The target is Stage V sporulation protein S from Chloroflexota.

Target sequence: MKIIKVSTNSRTAAVAGAIAAILREQKLAEVQSIGAGAVNQAIKSIIIAKSYLAKNDLGIVLVPEFVDVDIDGKTRTAIKLTIMTQPVLQEQNSALPVE

Starting nanobody, numbered sequentially along the chain: QVQLQESGGGLVQPGGSLRLSCTASESISNFLEMGWYRQISGKERELVARIEIHGSGTDYSDSVKGRFTITRDNTKNTVYLQMNSLKRGDTAVYYCNAVKAAWRDDLDIWGQGTQVTVSS

This is the structural model for those sequences.
């Protein structure tokens, strides 16, 4: 499984494209970020990826977790965002149209 | 080390065309974006065009919109800049750029630059 790292200076549209590409292929993607600014960019990117996937009739589920990662021999705490696709459920047509 | 090899620069008359190429030493699927920047003599490096590697998004500076087109060929690990209707103000060193995700800051990878000169 490919892990997408997102930093504070990442462009959200480009990250969103990468997330959507993985989700279309594998139905599962993992994003990891360290620090508040990077997490903000990751969430924004996931929101944009959601809009790309809606064109494929796919919704998403997001599960956040803390994880420890090793960077340059030091342990750092990151936020792991696991993203999974799910079909967008069509509304049942048992309801009568309203104006 | 990731290397970007640029080609296609040269001397052209106003109204002419050139096509720049930038080939990466690794799969461009490893990048978030690629693009072209230019440095006009005496000025700071400025964006010309960029393209998303994993999507369809492109972005152009206002000064080149409608005249320049960025494209990519993933199988050749290459990005192209088609430059039409060239003007004397387009004279600059053109640099290829690639953006690779990393933990702290995304990494900007730069080519060596190729000179484009628009002159009669």
């Amino acid at each position: 499984m490919k892990i997408i790292k997102v930093s504070t200076n990442s462009r959200t549209a480009a990250v969103a494209g990468a997330i959507a590409a993985i989700l279309r292929e594998q139905k599962l993607a993992e994003v990891q970020s360290i620090g508040a600014g990077a997490v903000n960019q990751a969430i924004k990117s996931i929101i944009i990826a959601k809009s790309y996937l809606a064109k494929n009739d796919l919704g998403i589920v997001l599960v956040p977790e803390f994880v420890d990662v090793d960077i340059d021999g030091k342990t750092r705490t990151a936020i792991k965002l696991t993203i999974m696709t799910q079909p967008v459920l069509q509304e049942q047509n048992s309801a009568l149209p309203v104006e | 080390q990731v290397q970007l090899q640029e080609s296609g620069g040269g001397l052209v008359q106003p109204g002419g065309s050139l096509r720049l190429s930038c080939t990466a030493s690794e799969s461009i699927s490893n990048f978030l974006e690629m693009g072209w920047y230019r440095q006009i003599s005496g000025k700071e490096r400025e964006l010309v065009a960029r393209i998303e590697i994993h999507g369809s998004g492109t972005d152009y500076s206002d000064s080149v919109k409608g005249r320049f087109t960025i494209t990519r060929d993933n199988t050749k690990n290459t990005v192209y800049l088609q430059m039409n209707s060239l003007k004397r103000g387009d004279t600059a060193v053109y640099y290829c750029n690639a953006v690779k995700a990393a933990w702290r800051d995304d990494l900007d990878i730069w080519g060596q630059g190729t000179q484009v000169t628009v002159s009669s």

Every structure and binding outcome described here was computed rather than measured.

## Mutant 1: W103->F

The binder's W103, in CDR3, lay against target K5, Q32, S33, I34, V69, I71 and A78. W103->F was predicted to stabilize the complex and became the current lead. Phenylalanine kept all those partners except A78, and binder R104 gained a salt bridge to target D72. The smaller ring probably still covered this largely hydrophobic patch while letting the loop settle differently.

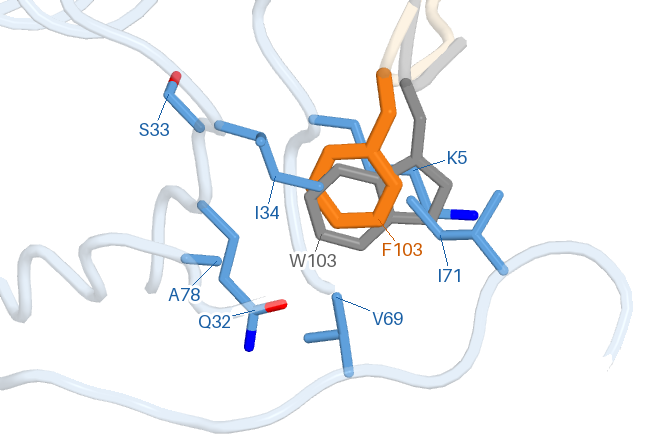
W103->F beside target K5, Q32, I34, V69 and I71, with the old side chain gray, the new one orange and target residues blue. The close-ups each come from a single predicted structure, whose polar contacts are dashed; the description keeps to bonds found in a majority of the models.

## Mutant 2: L32->Y and H54->Y

L32->Y changed a CDR1 leucine resting on target A14 and V15, and H54->Y changed a CDR2 histidine resting on target G17 and A18. Computed binding went down sharply, and no reliable binding mode emerged. These small helix residues may leave little room for a bigger ring, but the pair could not show which tyrosine was responsible.

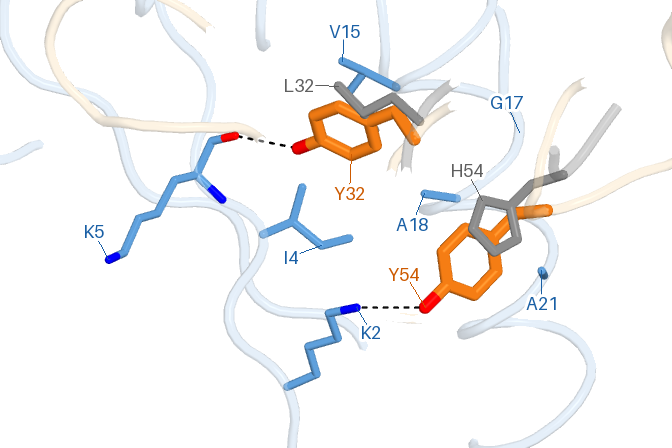
L32->Y and H54->Y with target V15, G17, A18 and A21.

## Mutant 3: H54->Y and F103->W

H54->Y, over target G17 and A18, was combined with F103->W on the strand patch around target I34, V69 and I71. The mutant scored below the current lead. Y54 reached target A21 and hydrogen-bonded to target K2, but W103 missed target S33, and binder L32 slipped off target A14. Two enlarged rings may have shifted the fit.

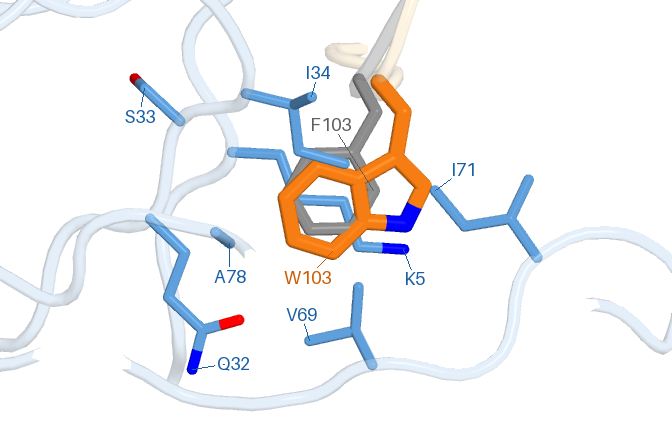
F103->W among target K5, Q32, I34, V69 and I71.

## Mutant 4: L32->R and R50->E

L32->R put a charge on the contact with target A14 and V15, while R50->E reversed a CDR2 charge that sat against target R11. This pair was predicted to bind far worse, and the model could not place the binder with confidence. Glutamate should in principle complement R11, so arginine on a nonpolar surface seemed the likelier problem, though neither edit was tested alone.

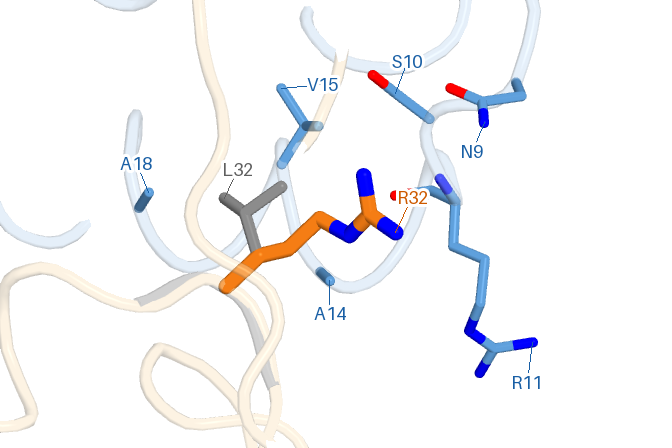
L32->R laid onto the earlier design's pose, near target R11, A14 and V15.

## Mutant 5: N30->S and A102->Y

N30->S altered a CDR1 residue that only grazed target K2, and A102->Y enlarged a CDR3 residue that brushed target K5, V6 and S7. Together they were predicted to diminish binding. S30 stayed peripheral. Y102 leaned on target K5 and made a backbone hydrogen bond with it, but binder D106 lost its hydrogen bond to the backbone of target N9, suggesting that the loop had been displaced.

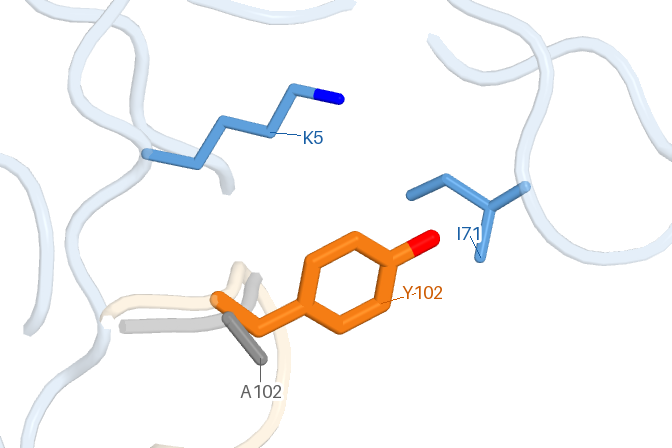
A102->Y next to target K5 and I71.

## Mutant 6: L32->Y

This time L32->Y, facing target A14 and V15, was the only edit. It was predicted to destabilize the complex severely and left no dependable pose. The edit was therefore enough to account for the outcome of mutant 2. Leucine probably fitted the helix closely, in a space unsuited to a long, rigid ring with a hydroxyl tip.

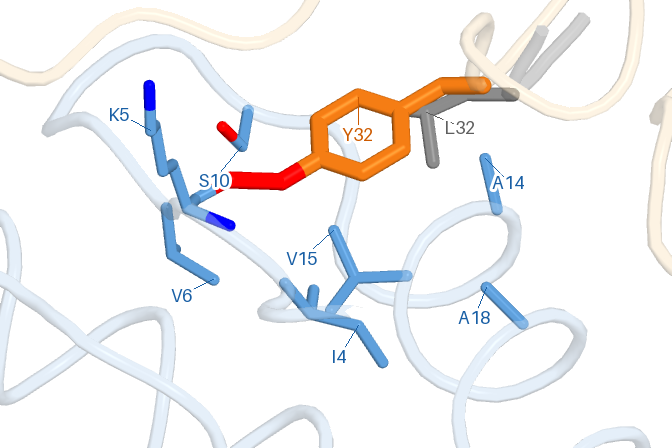
L32->Y with target V6, S10, A14, V15 and A18.

## Mutant 7: S29->L

S29->L replaced a CDR1 serine in marginal contact with target K2. Computed binding stayed about level, and the current lead was kept. L29 showed a backbone-mediated hydrogen bond to K2 but no packing, so its added hydrophobic surface apparently went unused.

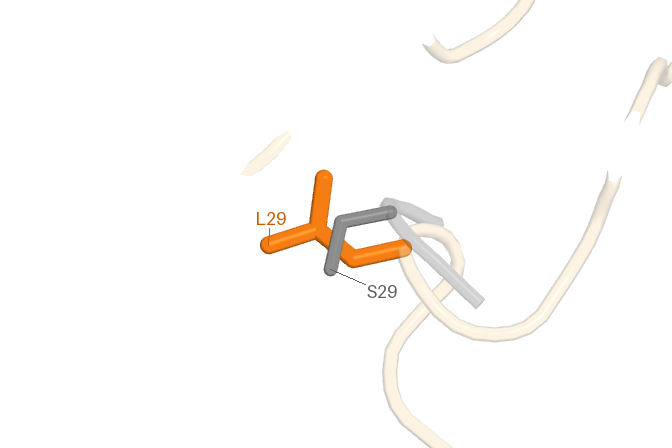
S29->L, with no target residue close enough to be drawn.

## Mutant 8: L32->V and F103->N

L32->V shortened the side chain on target A14 and V15, and F103->N removed the ring covering target I34, V69 and I71. The mutant scored far below the current lead, with its placement uncertain. Valine may not have reached the helix, and asparagine offered little to a greasy patch; either could have been enough.

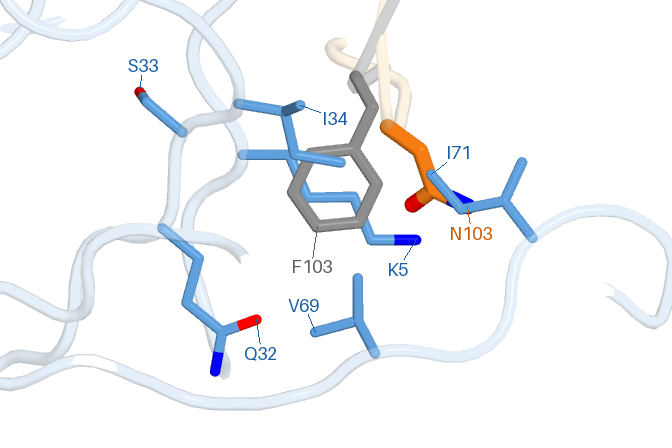
F103->N laid onto the earlier design's pose, beside target I34, V69 and I71.

## Mutant 9: A102->D

A102->D introduced an acid where alanine had lightly touched target K5, V6 and S7. It was predicted to bind worse. Despite the nearby lysine, D102 formed no salt bridge and remained in glancing contact. Binder R50 and E52 came off target R11 and A14, respectively, and binder D106 again lost its bond to target N9. As with tyrosine, a larger side chain here may have disturbed the seating.

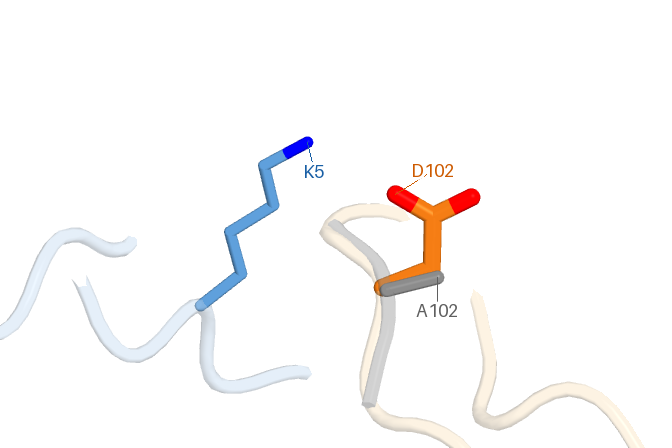
A102->D near target K5.

## Mutant 10: N30->Y and D106->G

N30->Y changed the residue skimming target K2. D106->G removed a CDR3 aspartate that hydrogen-bonded to target S7, S10 and the backbone of N9. Computed binding went up, making this the current lead.

Y30 still hardly met the target, and G106 had no lasting contact. However, binder A102 now formed backbone-to-backbone hydrogen bonds with target K5 and S7, and binder D105 bonded to S7. Glycine's flexibility may have let CDR3 align with the edge of the target strand, although the edits were not separated.

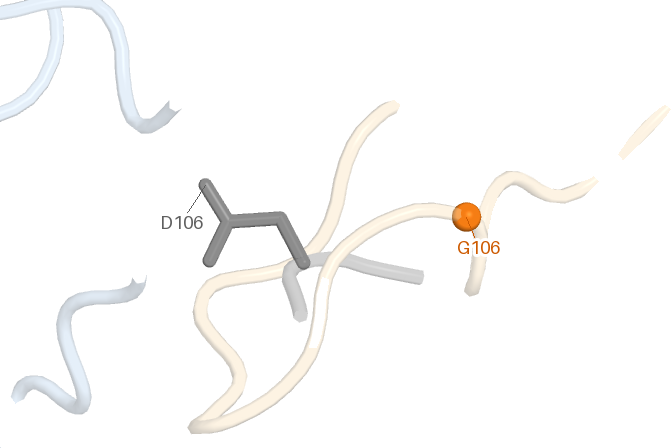
D106->G, with the old binder laid onto the new pose and no target residue close enough to be drawn.

## Mutant 11: E33->Q and F103->R

E33->Q neutralized a CDR1 glutamate that touched target A14 and formed a salt bridge with target R11. F103->R replaced the ring on the strand patch. The combination was predicted to diminish binding greatly, and no trustworthy pose was found. Glutamine could not supply the charge pairing, and arginine would have brought a positive charge near target K5 and hydrophobic side chains, so both were plausible causes.

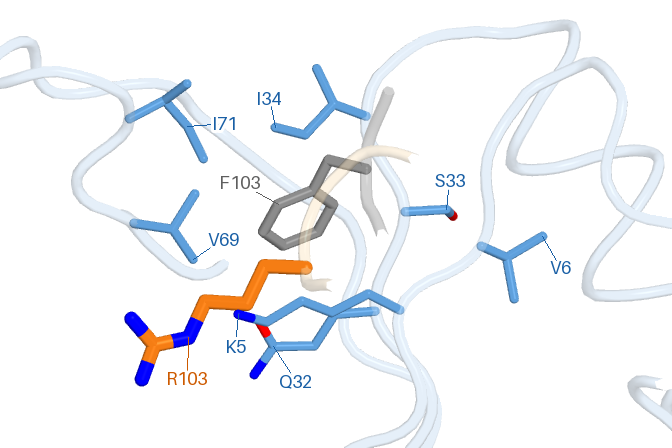
F103->R laid onto the earlier design's pose, among target K5, I34, V69 and I71.

## Mutant 12: A102->H and F103->P

A102->H changed the residue whose backbone paired with target K5 and S7, and F103->P changed its neighbor on target I34, V69 and I71. Computed binding went down steeply, without a convincing arrangement of the two chains. Histidine added bulk, while proline removed the aromatic ring and restricted the backbone. Either might have broken the strand pairing.

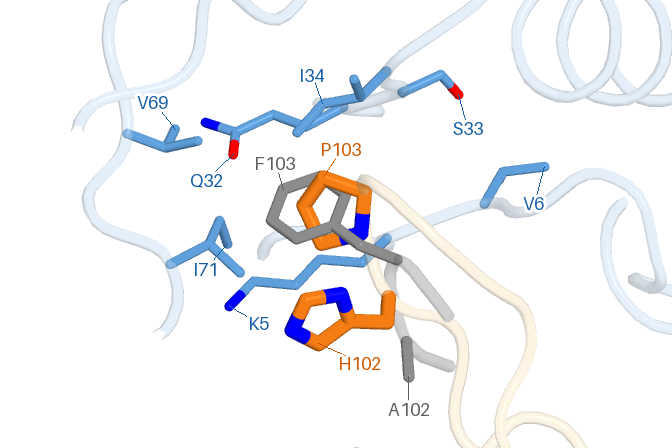
A102->H and F103->P with target K5, V6, I34, V69 and I71.

## Mutant 13: F31->I and H54->Y

F31->I altered a CDR1 residue with no persistent target contact, and H54->Y returned to the site over target G17 and A18. The pair was predicted to boost binding and took over as the current lead. I31 stayed off the target, while Y54 extended to target A21 and hydrogen-bonded to target K2.

Tyrosine plausibly covered more of this flat helix face. Still, it had made the same contacts in mutant 3, which scored below its lead, so the surrounding sequence or an indirect effect of I31 probably mattered.

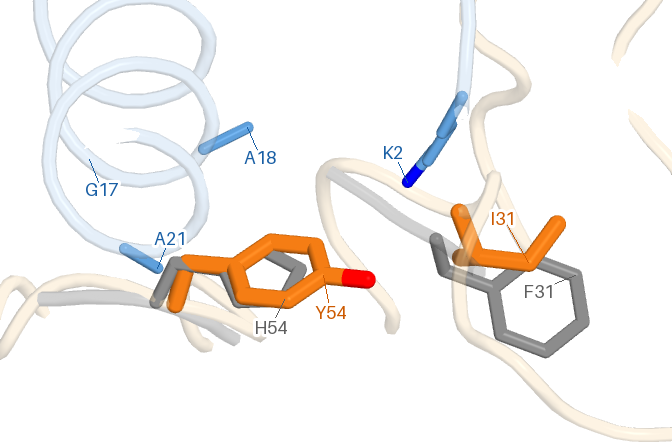
H54->Y and F31->I with target K2, G17, A18 and A21.

## Mutant 14: V99->D and F103->W

V99->D changed a CDR3 residue that had no regular contact with the target, and F103->W enlarged the ring on the strand patch. This mutant was predicted to bind much worse, and its pose was unresolved. Tryptophan had been compatible with a defined pose before, so suspicion fell on D99, which may have upset the loop's own packing.

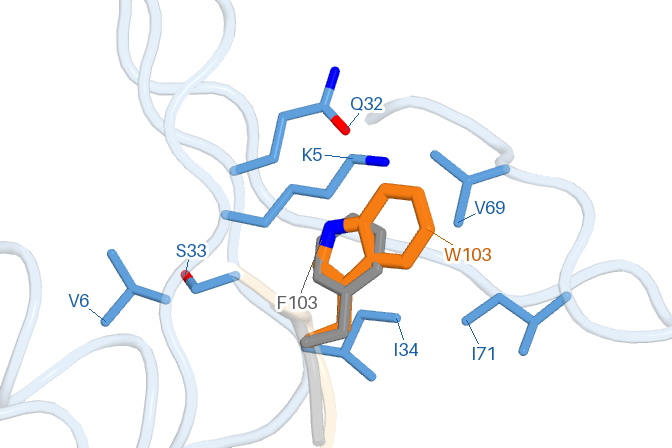
F103->W beside target K5, Q32, I34, V69 and I71.

## Mutant 15: Y30->N and F103->W

Y30->N, at the fringe near target K2, and F103->W, on the strand patch, both restored starting residues. The mutant scored above the current lead and replaced it. W103 gave up target S33 but gained a hydrogen bond to target Q32. N30 grazed target M1, against which binder Y54 and A101 now packed.

Unlike phenylalanine, tryptophan has a ring NH to donate, which may have paid off in the rearranged loop. N30 could also have contributed.

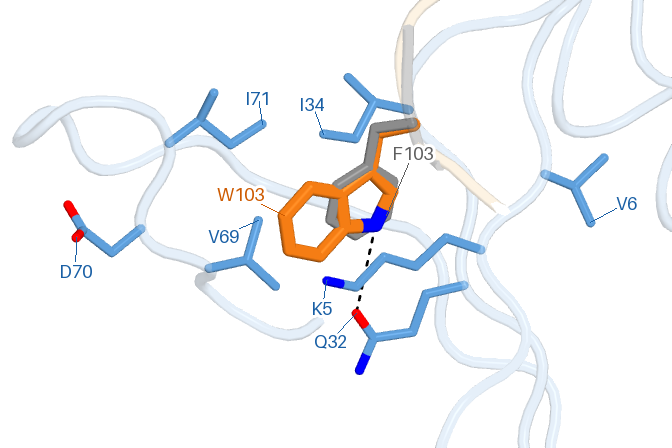
F103->W with target K5, Q32, I34, V69 and I71.

## Mutant 16: S29->M and A102->G

S29->M lengthened a residue just brushing target M1, and A102->G stripped the methyl group from the residue paired with target K5 and S7. The edits were predicted to destabilize the complex substantially. G102 kept the backbone bonds, M29 remained marginal, and binder A101 lost target M1. Glycine may have loosened the loop, but the contacts did not explain so large a drop.

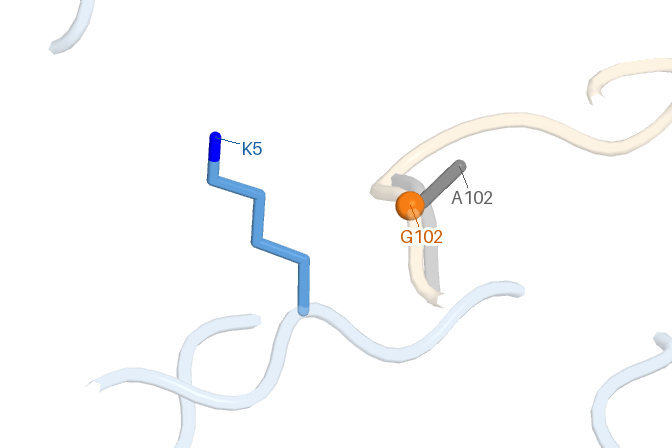
A102->G near target K5.

## Mutant 17: E33->V

E33->V alone removed the glutamate that lay on target A14 and paired with target R11. Computed binding went down drastically, and the binder could no longer be positioned reliably. A short, uncharged side chain could not form the salt bridge, which probably helped anchor the binder and offset the repulsion between binder R50 and target R11.

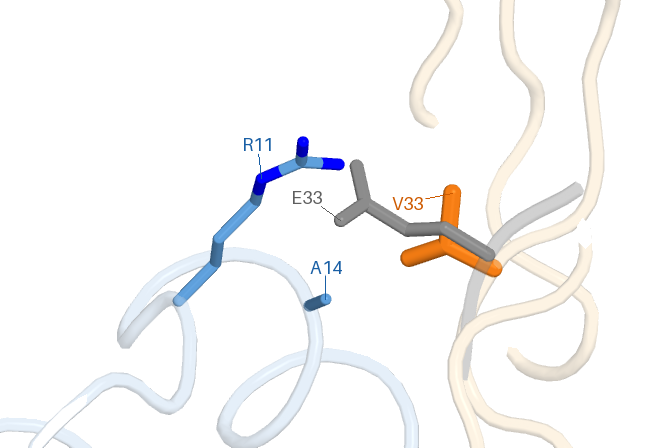
E33->V with target R11 and A14.

## The resulting design

Mutant 15 was the best design overall, with a confidently modelled interface and predicted binding far above that of the start. Its net edits were F31->I, H54->Y and D106->G.

Final sequence: QVQLQESGGGLVQPGGSLRLSCTASESISNILEMGWYRQISGKERELVARIEIYGSGTDYSDSVKGRFTITRDNTKNTVYLQMNSLKRGDTAVYYCNAVKAAWRDGLDIWGQGTQVTVSS

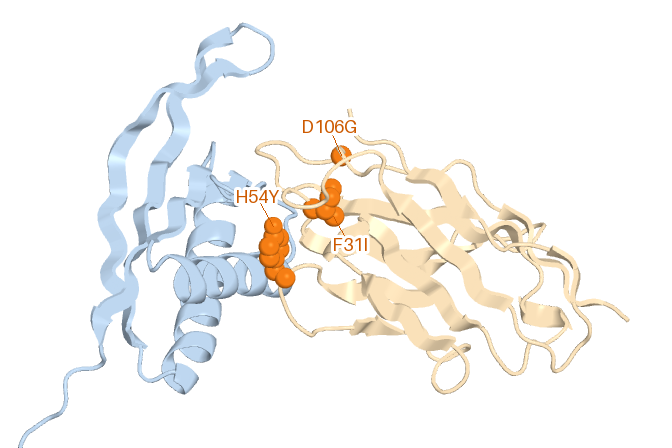
The final complex, with the target pale blue, the binder pale orange and side chains that differ from the start as orange spheres.

## What the target wants

On the target's helix, the predictions favored binder L32 against A14 and V15, and an acid at binder position 33 to pair with R11, which binder D59 also engaged in the final model. In the later designs, binder Y54 suited the flat surface at target G17, A18 and A21.

On the strands, they favored an aromatic ring at binder position 103 over target I34, V69 and I71, with the choice of phenylalanine or tryptophan depending on context. Alanine at 102 allowed backbone pairing with target K5 and S7, which became established in the designs carrying G106. Alongside, binder R104 paired with target D72, and binder D105 bonded to target S7 and N9.

The clearest things to avoid were tyrosine at binder position 32, valine at 33 and aspartate at 102. Other replacements at 32, 33 and 102, nonaromatic residues at 103 and aspartate at 99 also fared poorly in the predictions, though only in combination with other edits.